# A nanobody against ChaB, substitution by substitution

The surface that this nanobody covers on the cation transport regulator ChaB has two parts: an extended stretch near the N-terminus, and a neighbouring helical face that mixes hydrophobic and charged side chains. All structures and effects described here come from computer prediction, and none has been checked by experiment.

The target sequence is: MNVPYQIPGRAPDEDRSQNVSSYWRERFTEEPYYTEGDRYEDYESAYLVGHEARIRENARAYDQVEAELHRDWEAKRGTDGLSWSKARHAVKRAWENAADFVSGDSKPKP

The starting nanobody is: EVQLVESGGGLVQPGGSLRLSCAASGRTDSIYWMGWYRQAPGKGRELVAGIRTSDGSTGYADSVKGRFTISRDNAKNTLYLQMNSLRPEDTAVYYCAFLTLSKVGGSYNLSLYWGQGTLVTVSS

Structure prediction before any mutation:
């Protein structure tokens, strides 16, 4: 007889998932940095950077990490990626939108 | 669908050392970033250290720089945190977390998975 296995440290509601593409594909044209003719695909990597960075970084404000994100962006974008002057606005907005993943409550989950 | 199990916590005196382990199982082929967080009683969860899978780059909270080292064993999908020169303020439940990036139907999805936690107590 198998005793039912309990996984007390992995509460189902602590794992989080967000579809970054679905969210921003429907919304990027409403953003102040949007220029008519811009394609979602031009911004997708910037949105991924912003969401990923905020998910990883829960203590520092965006202004404290922006230089690191800028440096990482330039290292990865290649010759055809958006310049930072264009991408930074999308990165910041994605950062602001991703705040909920890491907030834990002050009590351990059962 | 990634399961994480931490181990290695315990009671240690100030100045001592501990090594935490985090074993991952399930679908581990899309792991983008791995990290350790901690949560002291009555406080929010804070990032302690992280490592990016693409280039192995690491980052640390200022409060642990020079004392803690994050590392991984890619062959075993295991993440480690070596904690040296421990202080009472390091007392917390430590959690590992794995961030995955997957593409489903042309859309990118970010998922953060958590372990159950392992208690570290630093007390004289």
């Amino acid at each position: 007889m198998n005793v039912p296995y309990q996984i007390p440290g992995r509460a189902p509601d602590e794992d989080r998932s967000q579809n970054v593409s679905s969210y921003w594909r429907e919304r990027f044209t409403e953003e102040p940095y949007y220029t008519e003719g811009d394609r979602y695909e031009d911004y997708e990597s910037a949105y991924l950077v912003g969401h990923e960075a905020r998910i990883r970084e829960n203590a520092r404000a965006y202004d404290q990490v922006e230089a690191e994100l800028h440096r990482d962006w330039e290292a990865k974008r290649g010759t055809d990626g958006l310049s930072w002057s264009k991408a930074r606005h999308a990165v910041k907005r994605a950062w602001e939108n991703a705040a909920d993943f890491v907030s834990g409550d002050s009590k351990p989950k059962p | 669908e990634v399961q994480l199990v931490e181990s290695g916590g315990g009671l240690v005196q100030p100045g001592g050392s501990l090594r935490l382990s985090c074993a991952a199982s399930g679908r581990t082929d899309s792991i983008y970033w791995m990290g350790w967080y901690r949560q002291a009683p009555g406080k929010g969860r804070e990032l302690v250290a992280g490592i990016r899978t693409s280039d192995g780059s690491t980052g640390y909270a200022d409060s642990v720089k020079g004392r803690f080292t994050i590392s991984r064993d890619n062959a075993k999908n295991t993440l480690y945190l070596q904690m040296n020169s421990l202080r009472p303020e390091d007392t917390a439940v430590y959690y590992c977390a794995f961030l995955t990036l997957s593409k489903v139907g042309g859309s990118y999805n970010l998922s953060l998975y958590w372990g159950q936690g392992t208690l570290v107590t630093v007390s004289s």

Residues are numbered sequentially along each chain, without an antibody numbering scheme. At the start, the binder's CDR3 runs alongside the target's R16 to V20, pairing backbone to backbone, while binder L99, Y108, L110 and L112 lean against the helices. CDR1, CDR2 and several framework residues meet the target around E52 to N58. Each variant is built on the current lead and compared with it.

## 1. L101A and Y113L

Both substitutions are in CDR3, where L101 only grazes the target's L48 and Y113 rests against the target's D15. Predicted affinity falls sharply. The variant cannot be placed reliably on the target, so there are no new contacts to read. Both side chains get smaller, and either change could be responsible.

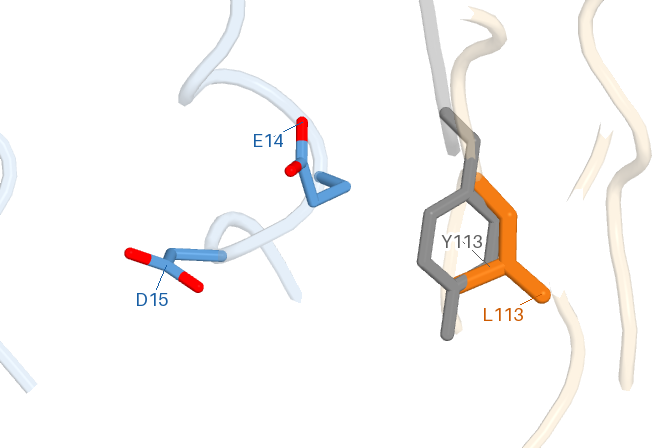
Y113L beside target E14 and D15, with the old side chain in gray, the new one in orange and target residues in blue. Dashes in these pictures mark polar contacts in a single prediction; the text goes by what most predictions agree on, which may be fewer bonds.

## 2. W33D and S111Y

W33 in CDR1 lies against the target's R56, and S111 in CDR3 hydrogen-bonds to the target's S17. With the pair replaced, predicted affinity falls. The binder moves: D33 hydrogen-bonds to target N58, Y111 rests on target S17, and the salt bridge from binder R52 to target D72 is lost. An aspartate might seem a natural partner for arginine, but it forms no salt bridge here and gives up tryptophan's broad face, which may be part of the cost.

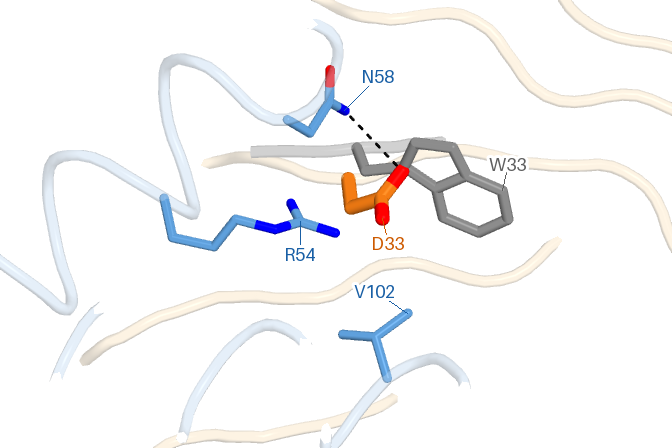
W33D with target R54, N58 and V102, the old binder superimposed on the new pose.

## 3. S107R and L112P

S107 in CDR3 sits loosely near the target's N19, S21, S22 and R25. L112 pairs its backbone with target R16 and sets its side chain against target I55 and F101. The result is a large fall in predicted affinity, with no trustworthy model of the complex. Proline lacks the amide hydrogen used in strand pairing, and arginine brings positive charge toward target R25, so both are plausible culprits.

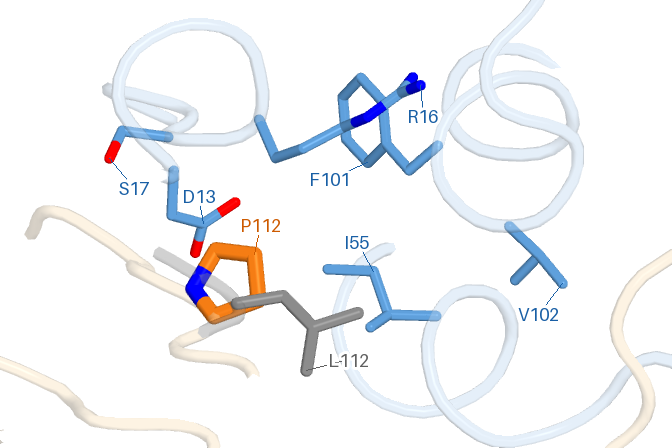
L112P among target D13, R16, S17, I55, F101 and V102.

## 4. S107L

Here the serine that brushes target N19, S21, S22 and R25 becomes leucine, with no other change. Predicted affinity falls, and the binder's position becomes uncertain. A hydrophobic side chain probably has little to gain among such polar neighbours.

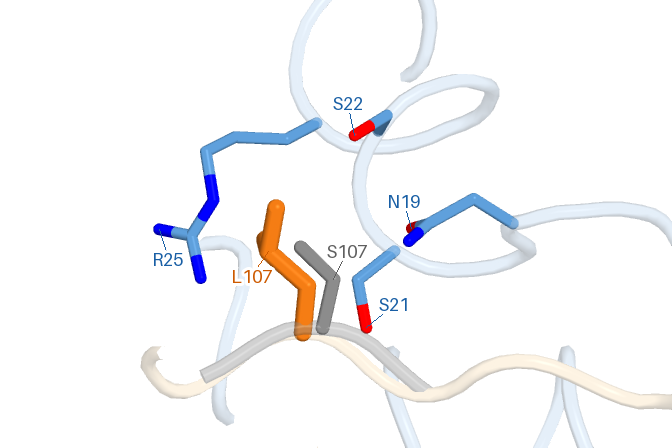
S107L next to target N19, S21, S22 and R25.

## 5. W33E and S107N

This variant replaces the tryptophan lying on target R56 with glutamate, and the lightly engaged S107 with asparagine. Again predicted affinity falls, and no dependable binding mode emerges. Both acidic replacements of W33 have now fared poorly, although neither was tested alone.

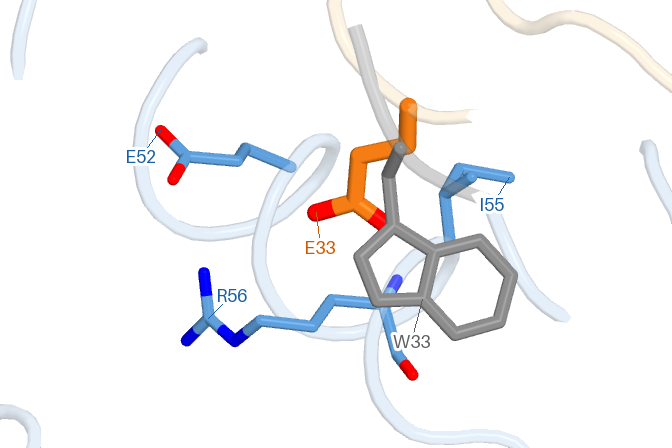
W33E near target E52, I55 and R56.

## 6. L99F

L99 in CDR3 fits against the target's E52 and I55. Phenylalanine here makes predicted affinity fall. The ring keeps I55 and reaches target V102 but leaves E52, and the binder shifts, losing the hydrogen bond between its L47 backbone and target N58. The larger side chain seems to fit only by displacing the nanobody.

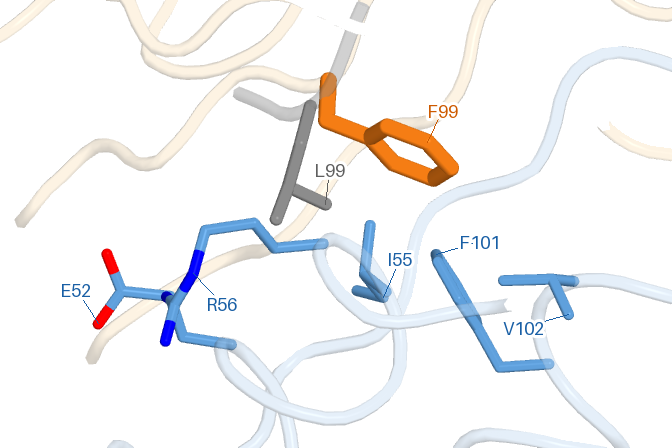
L99F with target E52, I55, R56, F101 and V102.

## 7. Y108Q and Y113N

Y108 hydrogen-bonds through its backbone to target V20 and S21 and lies against target E44 and L48, while Y113 rests on target D15. Predicted affinity falls when both become amides. In a shifted complex, Q108 keeps E44 and gains a backbone hydrogen bond to target R25, but loses V20, S21 and L48. N113 hydrogen-bonds to target S17, which binder S111 no longer does. The new polar contacts apparently cannot make up for the lost ring surfaces and strand pairing.

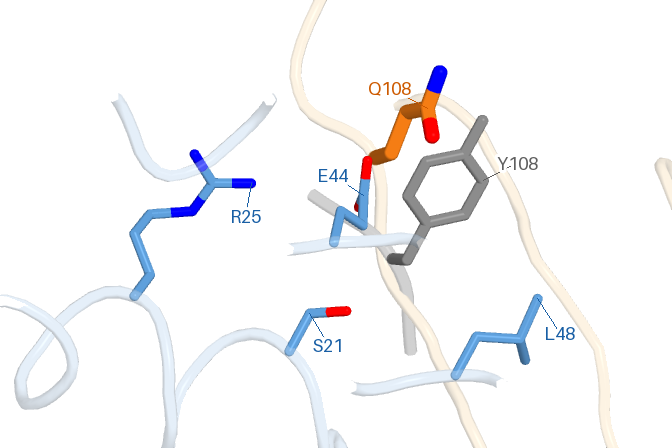
Y108Q with target S21, R25, E44 and L48.

## 8. L101M and S107L

L101 is at the fringe of target L48, and S107 only skims the target's N19, S21, S22 and R25. For this combination, predicted affinity falls. M101 does settle against L48, and L107 against S21, but the binder moves, and its framework Y37 and W114 both lose target V102. Closer local contact may come at the expense of the wider fit.

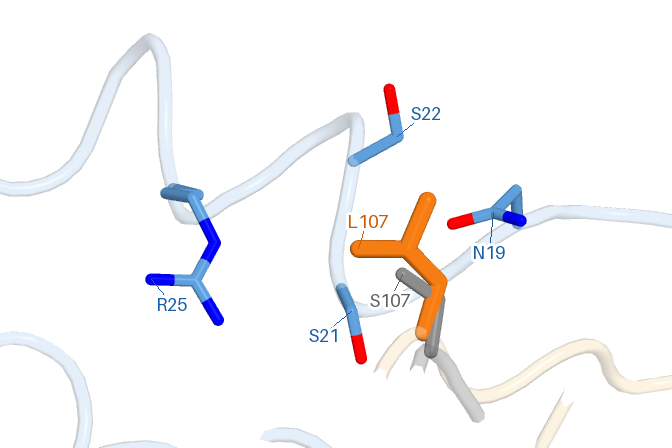
S107L beside target N19, S21, S22 and R25.

## 9. G106K and S107Y

These adjacent CDR3 residues make only glancing contact, G106 with target S21 and R25, and S107 with those and N19 and S22. Predicted affinity falls. Y107 lies against S21 and R25, while K106 hardly engages target R25 or E44. The binder shifts, and its N109, L110 and S111 lose their hydrogen bonds to target N19, Q18 and S17. Added bulk, or the loss of glycine's flexibility, may pull the paired strands apart.

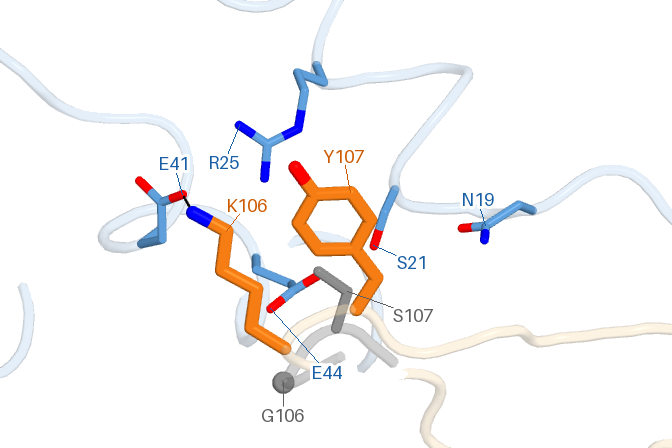
S107Y and G106K with target N19, S21, R25, E41 and E44, the old binder overlaid on the new pose.

## 10. S107D

The same serine, loosely surrounded by target N19, S21, S22 and R25, now becomes aspartate. Predicted affinity rises, and this variant becomes the current lead. D107 forms a salt bridge with R25, hydrogen-bonds to N19 and sits against N19 and S21, although binder N109 gives up its hydrogen bond to the N19 backbone. The likely advantage is a short, negatively charged side chain beside an arginine, something no earlier replacement here offered.

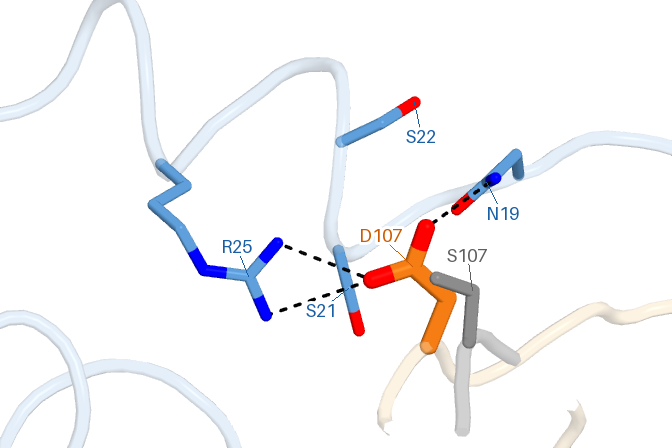
S107D with target N19, S21, S22 and R25.

## 11. Y108F and L110F

Y108 lies on target E44 and L48, and L110 nestles among target V20, H51, E52 and I55. Both also pair with the target's backbone. With phenylalanine at each, predicted affinity falls. F108 retains the tyrosine's contacts, and F110 exchanges I55 for L48. Farther off, binder R52 loses its salt bridge to target D72 and binder W114 leaves target V102. A ring at 110 may seat the binder less well, though the missing hydroxyl at 108 could also matter.

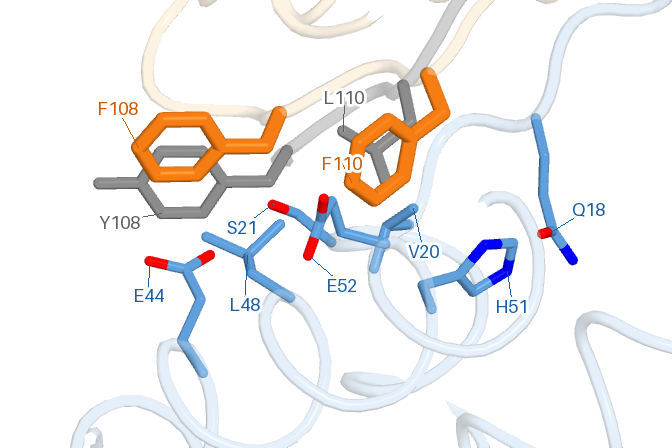
L110F and Y108F with target Q18, V20, S21, E44, L48, H51 and E52.

## 12. D107Y

Tyrosine replaces the aspartate that bonds to the target's R25 and N19. Predicted affinity falls. The ring covers target S21, S22 and R25, and binder N109 regains its bond to the N19 backbone, but the salt bridge is gone, as are the contacts of binder Y37 and W114 with target V102. This single change suggests that charge counts for more than surface area at 107.

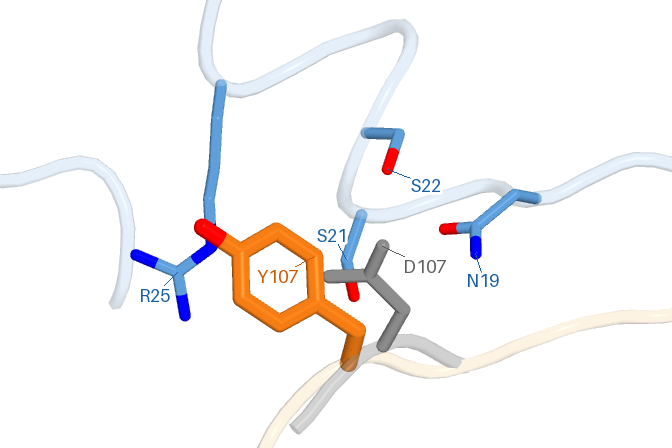
D107Y next to target N19, S21, S22 and R25.

## 13. L110F and L112Y

Both leucines point from the paired strand toward the helices, L110 touching target V20, H51, E52 and I55, and L112 touching target I55 and F101. Predicted affinity falls steeply, and the model finds no convincing placement. There may be too little room for both rings while the backbones stay paired.

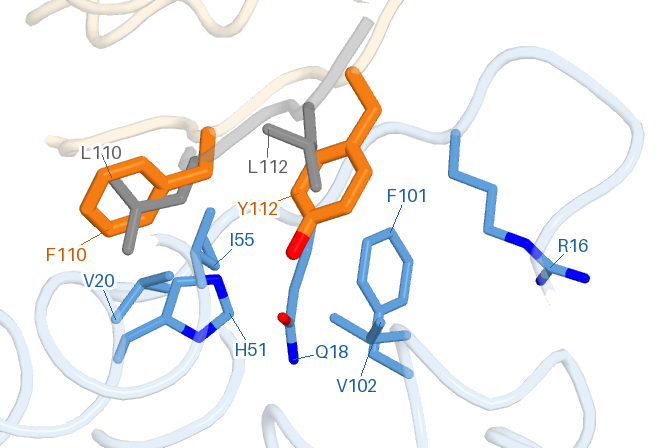
L110F and L112Y among target R16, Q18, V20, H51, I55, F101 and V102.

## 14. Y32T and N109Y

In the current lead, Y32 of CDR1 rests against the target's E52, and N109 of CDR3 against the target's N19. Predicted affinity rises, and both substitutions are carried forward. T32 hydrogen-bonds to E52, while Y109 keeps the contact with N19 and adds a hydrogen bond to it. Nearby contacts rearrange, with binder L99 gaining target I55 and binder Y37 losing target V102. Each new residue gives a polar target side chain a bonding partner, which plausibly helps, but their contributions cannot be separated.

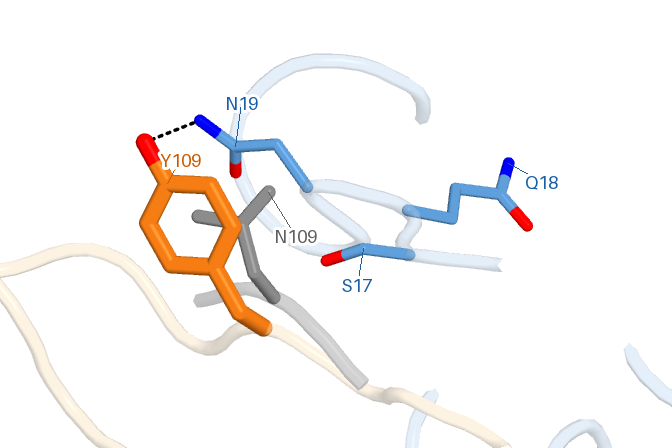
N109Y with target S17, Q18 and N19.

## 15. L110F and L112W

L110 now touches target V20, H51 and E52, and L112 still lies on target I55 and F101. This pair brings a large fall in predicted affinity. Both new residues keep the leucines' contacts, and F110 adds I55. However, binder Y37 loses its bond to the I55 backbone, Y108 loses its backbone pairing with target S21, and W114 leaves target E14. Crowding is a reasonable guess, though these changes hardly explain so large a drop.

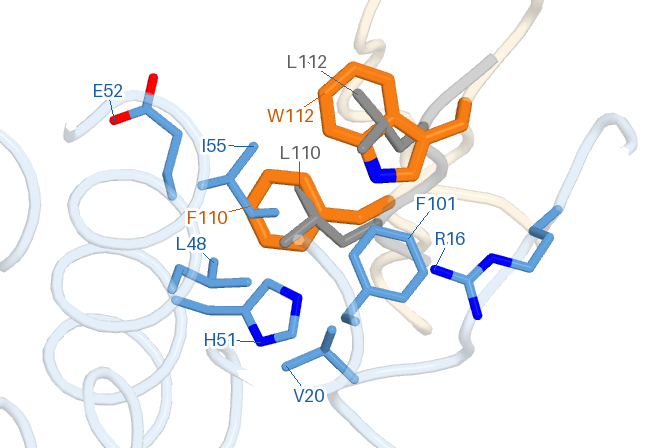
L110F and L112W with target R16, V20, L48, H51, E52, I55 and F101.

## 16. I31T and S54D

Neither I31 in CDR1 nor S54 in CDR2 has a consistent contact with the target. Predicted affinity rises, so the current lead takes on both substitutions. T31 and D54 also make no lasting contact, and the interface therefore does not explain the gain. An indirect effect on loop shape or overall charge is possible.

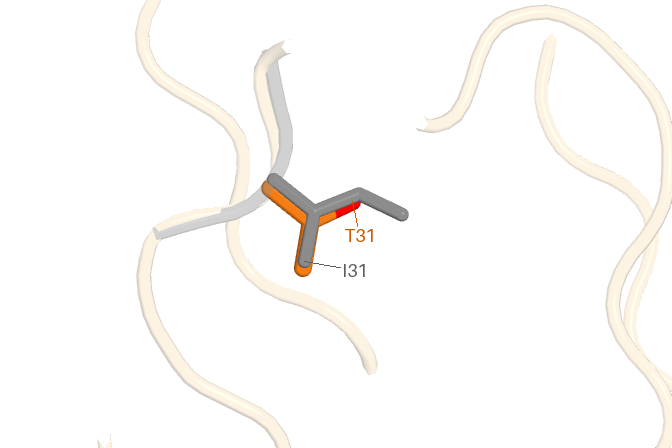
I31T, with no target residue near enough to be drawn.

## 17. R52N

The binder's R52, in CDR2, forms a salt bridge with target D72 and lies against target R56, despite their shared positive charge. Predicted affinity falls a long way with asparagine. N52 hydrogen-bonds to R56 but has no contact with D72. Since this is the only substitution, the arginine's reach and salt bridge appear to be worth much more than any relief from repulsion.

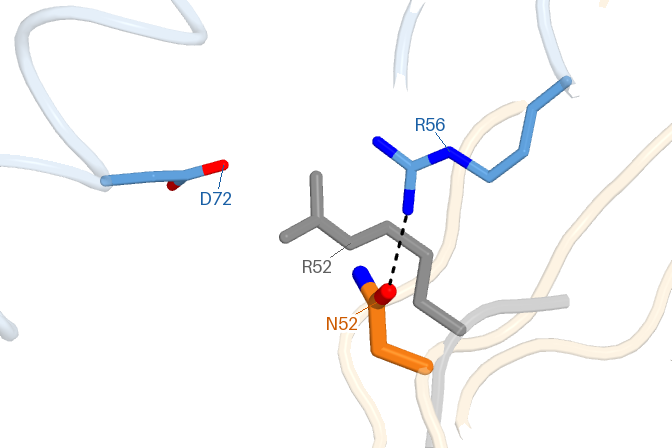
R52N with target R56 and D72.

## 18. T32N and L110N

T32 hydrogen-bonds to and rests against target E52, while L110 sits among target V20, H51 and E52. With asparagine at both, predicted affinity falls. N32 keeps the hydrogen bond but loses the close fit. N110 preserves the leucine's contacts, reaches target I55 and hydrogen-bonds to H51. That bond may not repay the cost of placing an amide in a partly hydrophobic site, although the change at 32 could share the blame.

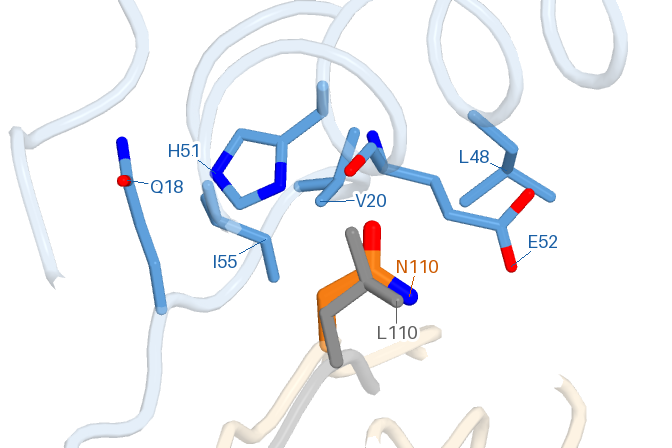
L110N among target Q18, V20, L48, H51, E52 and I55.

## The resulting design

The best design is variant 16, which carries I31T, Y32T, S54D, S107D and N109Y. Its predicted affinity is far above that of the starting nanobody, and its interface is modelled with confidence.

Its sequence is: EVQLVESGGGLVQPGGSLRLSCAASGRTDSTTWMGWYRQAPGKGRELVAGIRTDDGSTGYADSVKGRFTISRDNAKNTLYLQMNSLRPEDTAVYYCAFLTLSKVGGDYYLSLYWGQGTLVTVSS

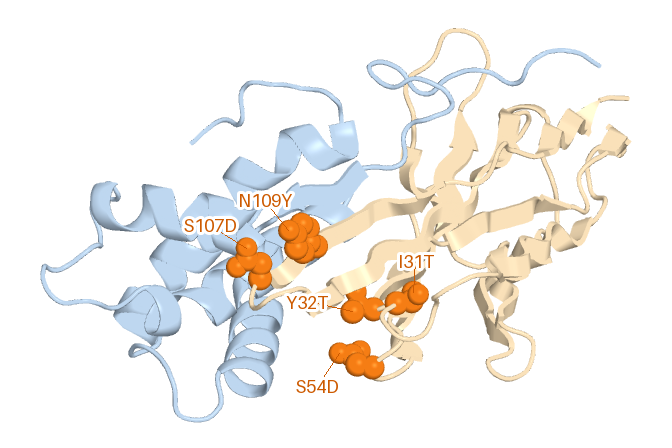
The final complex, with the target in pale blue, the binder in pale orange and side chains that differ from the start as orange spheres.

## What ChaB wants from a binder

The predictions favor a CDR3 that pairs with the target's R16 to S21 through the backbones of binder residues 108, 110 and 112. On the side facing the helices, they favor leucine at 99, 110 and 112 and tyrosine at 108, covering target V20, L48, H51, E52, I55 and F101. Binder W33 on target R56 and Y113 on target D15 also seem worth keeping, though they were only changed in pairs.

Around this core, the predictions favor matched polar partners. The clearest are aspartate at binder 107 for target R25 and N19, and arginine at binder 52 for target D72. Threonine at 32 and tyrosine at 109 are favored together, bonding to target E52 and N19, as are threonine at 31 and aspartate at 54, for reasons the contacts leave open.

The changes to avoid, by these predictions, are phenylalanine at 99 and bulky side chains at 107. Aromatic rings at 110 and 112, proline at 112, amides at 108 and 110, and acids at 33 appear only in combined variants, but predicted affinity falls in every one.